Q: How does a minibinder grip a site where greasy side chains lie among backbone groups that need hydrogen-bond partners? That is the problem posed by this bacterial type 12 methyltransferase.

The target sequence is: MVACPLCFNLVNIDTLKGIDKKAYSYCNCCKLIFASIDDLLSLEDEKNRYLKHNNGIEYPGYVKFLNQAIEPVKELLLSNMECLDYGCGPKPTLSILLTQMGLICNDYDPIFFPDLPQKTYDFIFATECFEHFYYPKKELEIIKSHLKPNGYLVLMTTLWDDLENFSSWHYANDDTHVTFYHAETLKYISELFGFSILQIIDNRVIILQNANLG

The starting binder is: MSFEERLKKFFFESFNDIKKQYKLSDNEGFLEFFEEYFGSVPKFSIEFEGKEEYFTYEELKKLFKEYIKES

A: It has to cover the nonpolar surface while satisfying the polar groups it takes away from water. All structures and binding effects here are computed, and none is measured. At the start, the binder's first helix lies along target M1, V2 and A3 and reaches target I37, D38, Y134 and Y135. Its second helix, a loop and its first strand cover target F8 and L10.

Q: Each step makes its swaps on the running best binder. What does D17A/Q21H/F44D do?

A: Predicted binding is far weaker. Originally, binder D17 and Q21 hydrogen-bond to the backbone of target M1 and A3, respectively, and binder F44 rests on target L10. The variant cannot be placed reliably, so lost hydrogen bonds and a charge beside leucine are only possible causes.

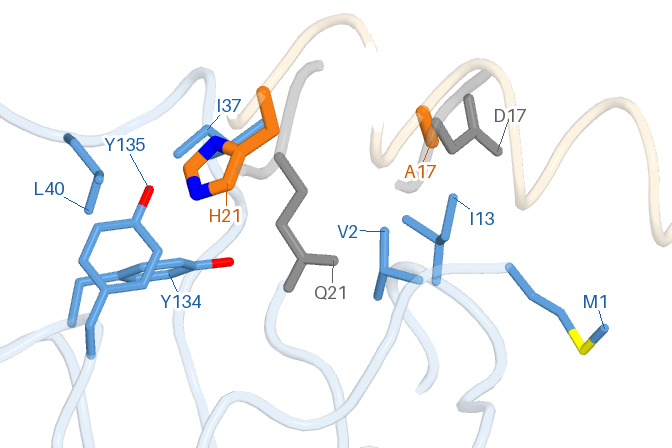
Q21H and D17A are laid onto the earlier pose near target M1, V2 and Y134, with old side chains gray, new ones orange and target residues blue. Each close-up shows one of several predicted models, with close polar atoms joined by dashes; the text counts only contacts that most of the models share.

Q: What about F10L/D17Y/K20R, all in the first helix?

A: It is predicted to bind worse. Binder L10 still touches target M1, and R20 keeps the salt bridge to target D38. The new tyrosine hydrogen-bonds to the backbone of target I37 instead of M1, while binder F11 and I46 leave target L10, which may account for the cost.

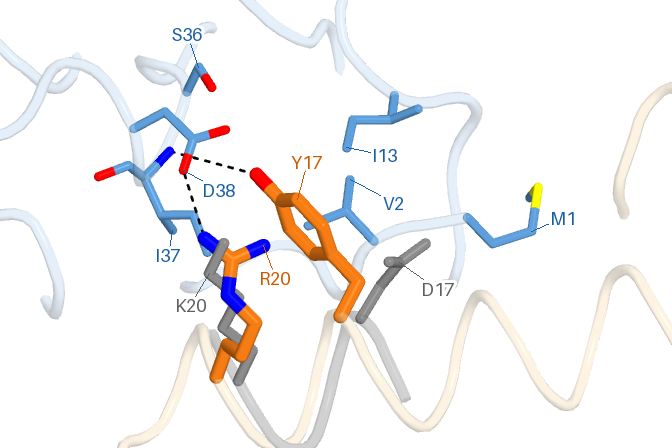
D17Y and K20R are shown with target M1, I13, I37 and D38.

Q: And G39S alone?

A: This swap is predicted to strengthen binding, and it joins the running best. Neither residue at this second-helix position makes a lasting target contact, so contacts do not explain the gain. Serine may steady the backbone, being less flexible than glycine.

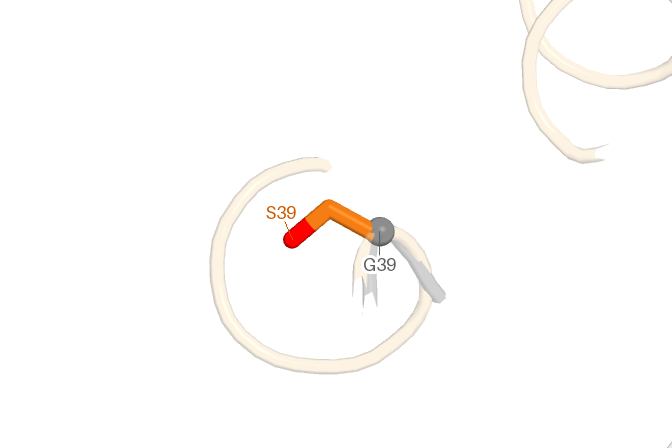
G39S is shown with no target residue close enough to draw.

Q: With S39 in place, how does I18L/K19Y/I46L fare?

A: The calculation strongly disfavors it and finds no dependable pose. Binder I18 had sat against target V2 and A3, and I46 against target M1 and L10, while binder K19 had no regular partner. Leucine branches differently from isoleucine and might fit poorly, but the three effects cannot be separated.

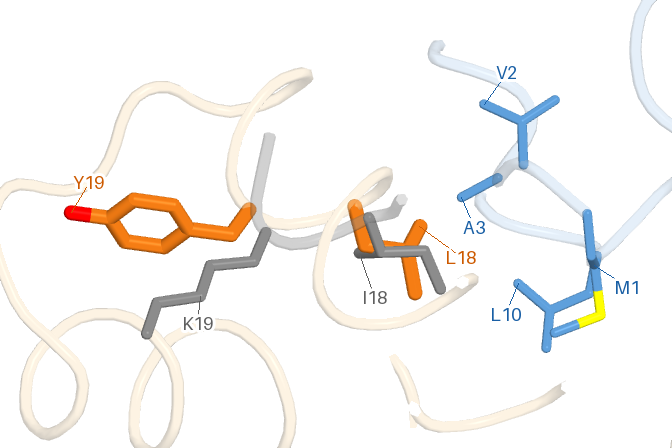
I18L and K19Y appear with target M1, V2, A3 and L10.

Q: What happens with F11Y/Q21M/Y22F?

A: Predicted binding is weaker. Binder Q21 and Y22 both hydrogen-bond to the backbone of target A3, and Q21 also to target Y134. Their replacements add nonpolar contact with target P5 but give up those bonds, and position 11 loses target M1. Extra packing apparently does not repay these losses.

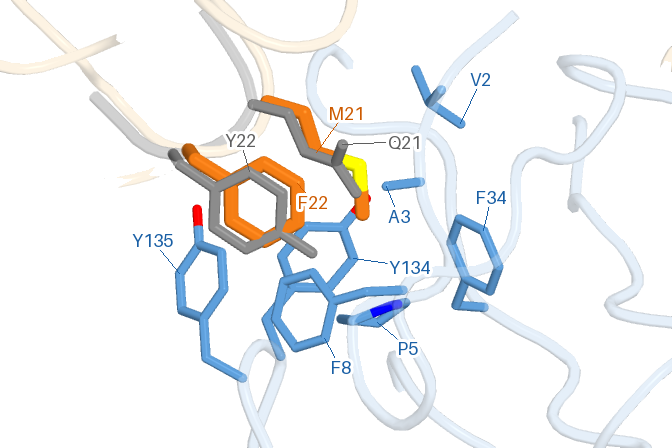
Q21M and Y22F are drawn among target A3, P5, F8, Y134 and Y135.

Q: And Q21L/Y37V/F38L?

A: It is predicted to bind far worse, with no trustworthy placement. Leucine cannot make the side-chain hydrogen bonds of binder Q21, and the second helix loses the rings that met target F8 and A3. Either change could matter.

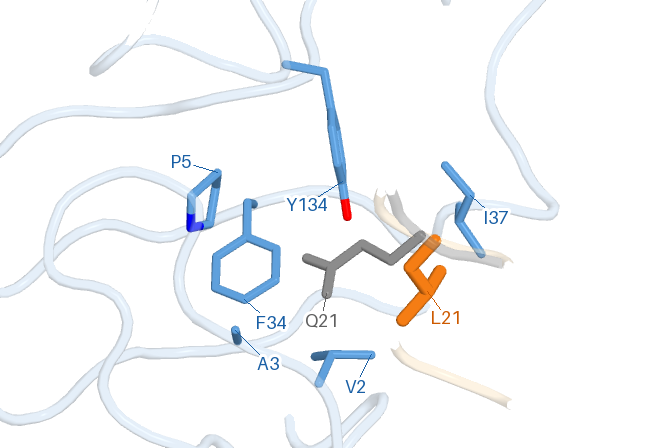
Q21L is laid onto the earlier pose beside target V2, A3 and Y134.

Q: What comes of F10L/K23R/Y37N?

A: This step is predicted to be beneficial, and all three swaps carry forward. Binder L10 keeps the contact with target M1, and N37 the one with target F8, while R23, in a loop, grazes target I37 and L40. Binder K20 gains packing against target I37. These modest changes single out no swap as the cause.

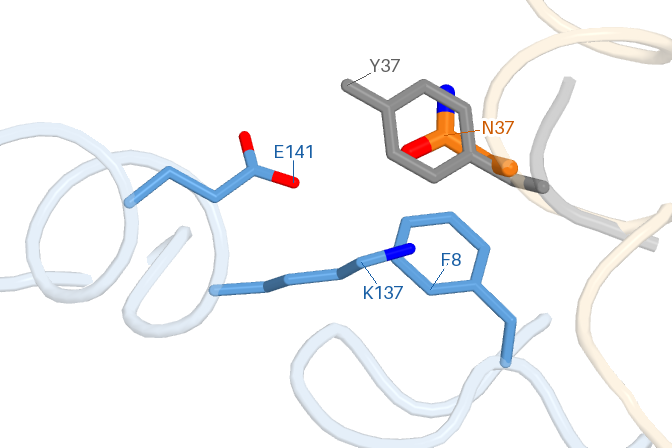
Y37N is shown near target F8, K137 and E141.

Q: How about F11L/N37Y/K43I?

A: It is predicted to weaken binding. Binder F11 covered target M1 and L10, whereas leucine only brushes the latter. The restored tyrosine adds contact with target K137, and position 43 stays at the fringe of target N9. Reduced packing at 11 may contribute, as may the return of tyrosine.

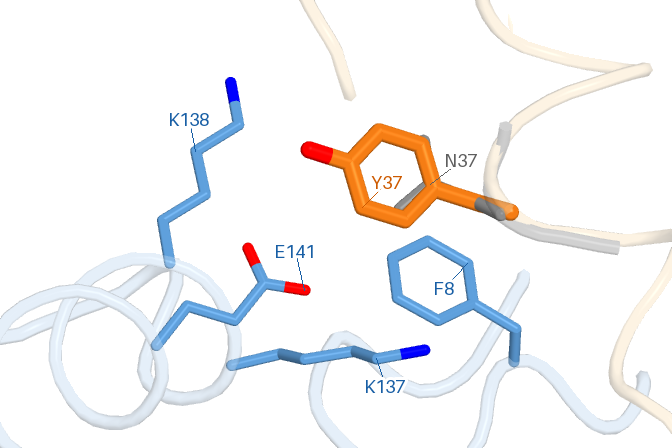
N37Y appears with target F8, K137, K138 and E141.

Q: What does S14T/Y22F/G29D do?

A: It is predicted to be neutral, so the running best stays. Binder positions 14 and 22 lose their hydrogen bonds to the backbone of target M1 and A3, and binder D29 has no steady partner. However, binder F33 now leans on target Y135 and binder N37 hydrogen-bonds to it, which may compensate.

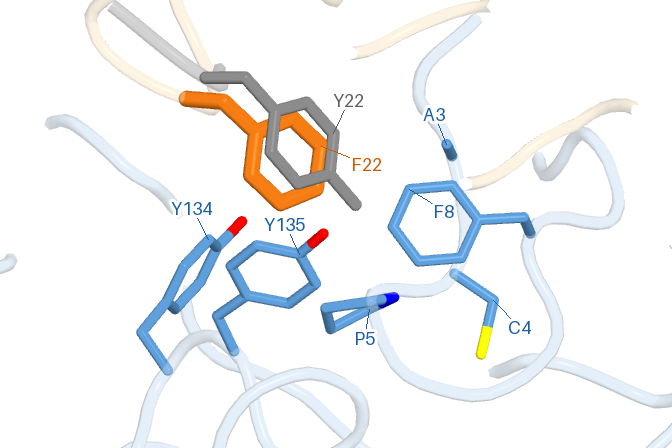
Y22F is drawn with target A3, P5, F8 and Y135.

Q: And L10F/F11L/F44Y?

A: Predicted binding is about the same, and nothing is carried forward. Binder F10 still meets target M1, and Y44 target L10. Binder L11 has no stable contact, so the ring there seems dispensable in this setting. Binder Q21 loses target Y134, perhaps offset by new packing against target I37 and P5.

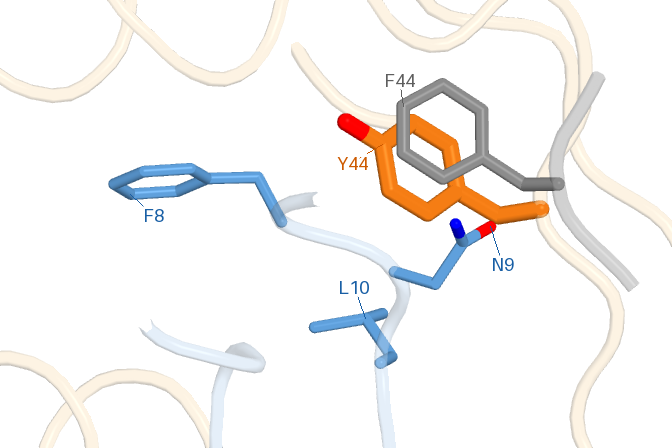
F44Y is shown beside target F8, N9 and L10.

Q: What about L10M/Y22L/F44M?

A: It is predicted to be strongly deleterious. Binder Y22 had bonded to the backbone of target A3 and lain against target F8 and Y135, but leucine scarcely reaches even Y135. Both methionines retain their predecessors' contacts, making position 22 the likeliest cause.

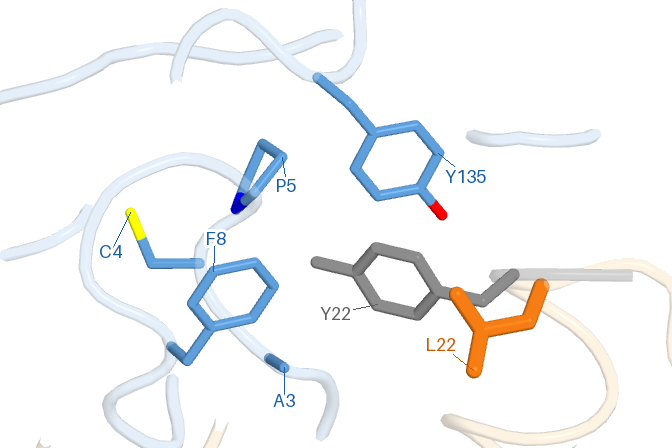
Y22L appears among target A3, P5, F8 and Y135.

Q: How does F3Y/S14T/F44Q fare?

A: Predicted binding is stronger, and this becomes the running best. Binder Q44 trades packing on target L10 for a hydrogen bond to its backbone and contact with target N9. Binder T14 keeps the bond to target M1 and, with its extra methyl group, also reaches target L10, as binder F38 now does. Binder Y3 makes no lasting contact. The gain plausibly comes from pairing that leucine's backbone while keeping its side chain covered, though no swap is isolated.

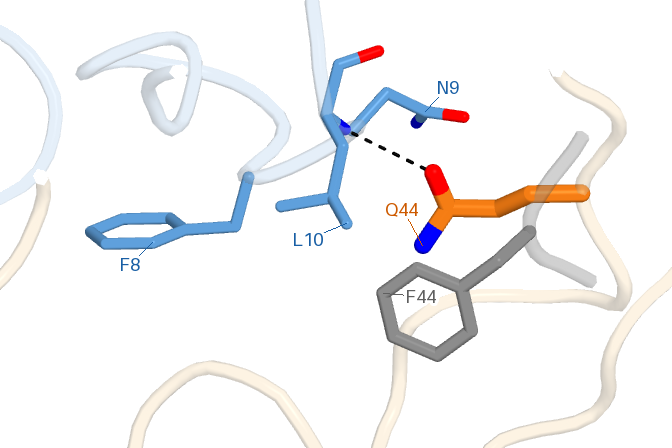
F44Q is drawn alongside target F8, N9 and L10.

Q: From there, what does Y22L/N37Y/Q44L do?

A: It is predicted to bind much worse. Leucine at 22 again only skims target Y135, and leucine at 44 touches target L10 without the backbone bond. Binder Y37 keeps contact with target F8. Losing two backbone bonds along with the ring at 22 is a likely explanation.

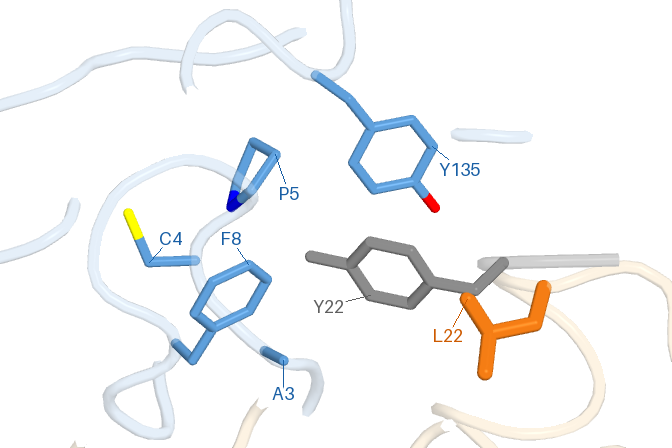
Y22L is shown with target A3, C4, P5, F8 and Y135.

Q: And T14N/Y22F/V41I?

A: Predicted binding is far weaker. Binder N14 still bonds to target M1 but leaves target L10, F22 loses target A3 and Y135, and I41 loses target N9. Since Y22F was also part of a neutral step, the missing hydroxyl alone may not explain so large a drop.

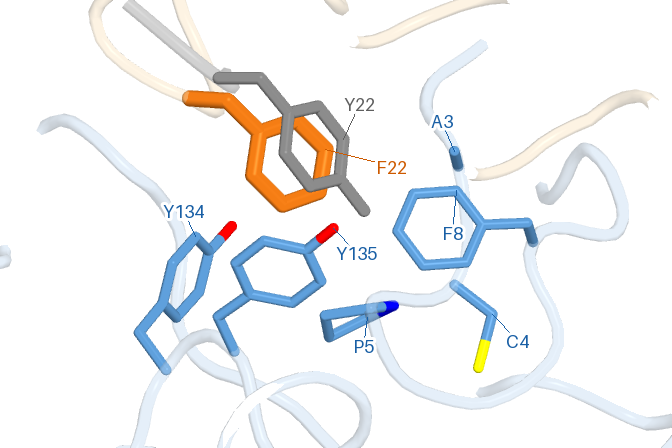
Y22F appears beside target A3, P5, F8 and Y135.

Q: What happens with I18V/K20H/L60Y?

A: The calculation heavily disfavors it. Histidine at 20 replaces the salt bridge to target D38 with a hydrogen bond and gives up target I37. Binder V18 still meets target V2 and A3, and Y60, in the third helix, settles against target L10. Exchanging a long cation for a shorter, mostly neutral ring could be costly, although the other swaps may share the blame.

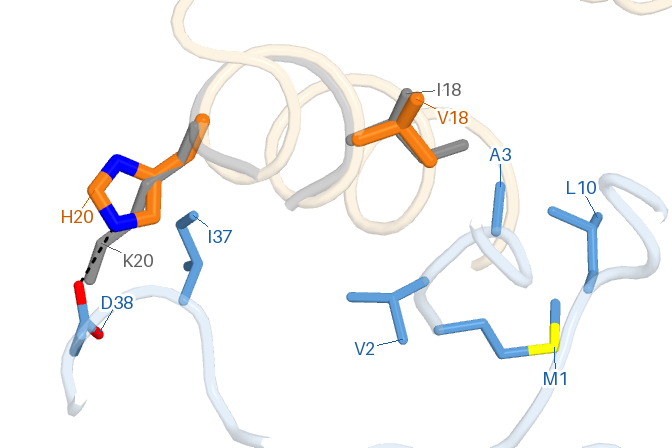
I18V and K20H are drawn with target V2, A3, I37 and D38.

Q: How about D17R/Q21N/L60F?

A: This step is predicted to weaken binding greatly. Binder N21, one carbon shorter than glutamine, loses target V2, A3 and Y134, and binder Y22 also loses its bond to target A3. Binder R17 and F60 both add packing, which suggests that reach at 21 matters more.

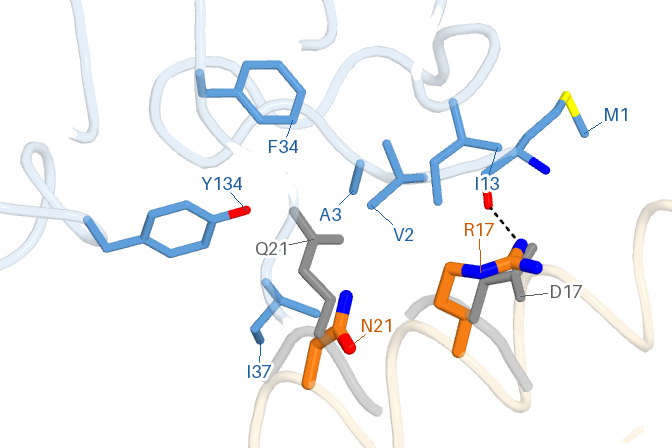
Q21N and D17R are shown near target M1, V2, A3, I13 and Y134.

Q: What does L10I/I18V/Y22D do?

A: It is predicted to bind far worse. Binder D22 retains only a glancing contact with target Y135 and puts a charge where a ring covered target P5 and F8, probably a poor match. Binder I10 and V18 also withdraw from target M1 and A3, respectively, so the damage may be shared.

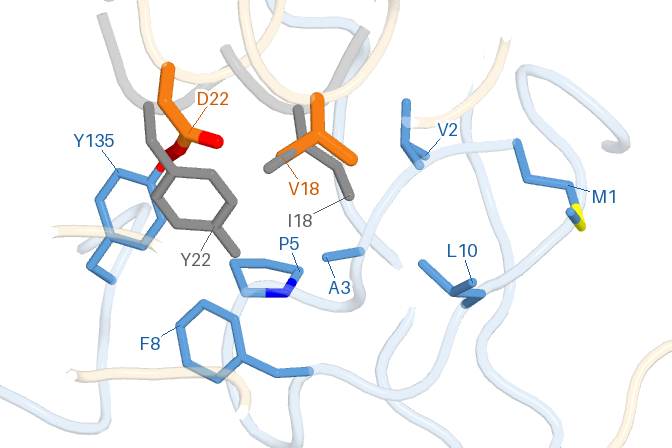
Y22D and I18V appear with target V2, A3, P5, F8 and Y135.

Q: And F11Y/Y22M/L60Y?

A: Predicted binding is much weaker. Binder M22 reaches target F8 and Y135 but loses target P5 and the bond to A3. Both new tyrosines touch target L10, yet binder F38 leaves it, and binder T14 loses its bond to target M1. Methionine seems an incomplete substitute, and bulk at 60 may disturb its neighbors.

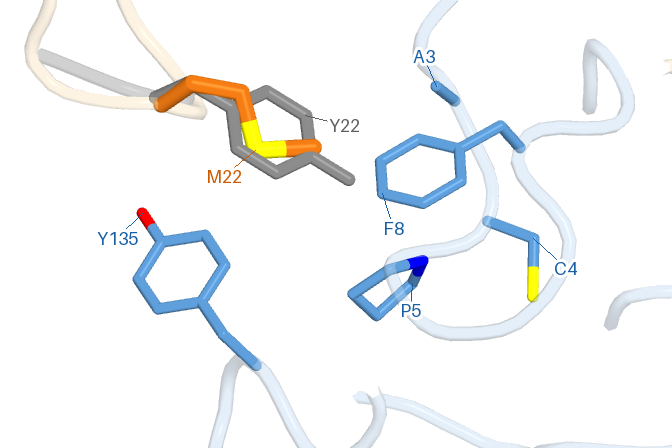
Y22M is drawn among target A3, P5, F8 and Y135.

Q: Which design is best overall?

A: The one carrying F3Y/F10L/S14T/K23R/Y37N/G39S/F44Q, which is predicted to bind far better than the start and has a confidently modelled interface.

Its sequence is: MSYEERLKKLFFETFNDIKKQYRLSDNEGFLEFFEENFSSVPKQSIEFEGKEEYFTYEELKKLFKEYIKES

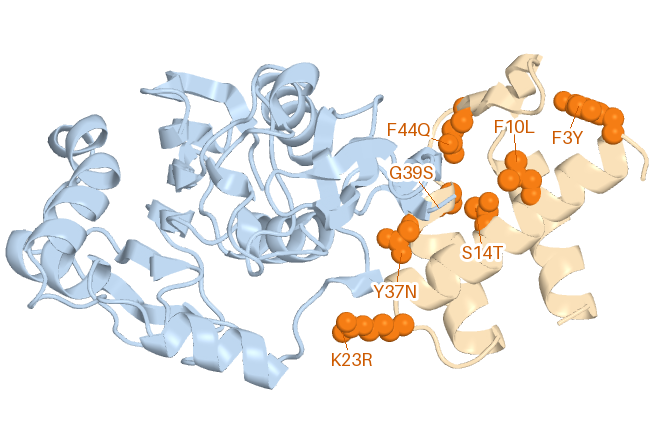
The final complex shows the target in pale blue and the binder in pale orange, with side chains that differ from the start as orange spheres.

Q: So what does this target want from a binder?

A: The predictions favor hydrogen bonds to the target's backbone, surrounded by nonpolar packing. Binder T14 and D17 pair with target M1, Q21 and Y22 with target A3, and Q44 with target L10. That suggests a small hydroxyl side chain at 14, long amides at 21 and 44, and an aromatic ring, preferably tyrosine, at 22. Hydrophobic binder residues such as I18, F33, F38 and V41 cover target V2, A3, F8 and L10, while a long cation at 20 meets target D38.

Most swaps came in groups, so these preferences are inferences. The calculation disfavors every step that replaces binder Q21 or I18, removes the ring at 22, or puts an aromatic residue at 60. Above all, it favors keeping the network that binder Q21 and Y22 form around target A3.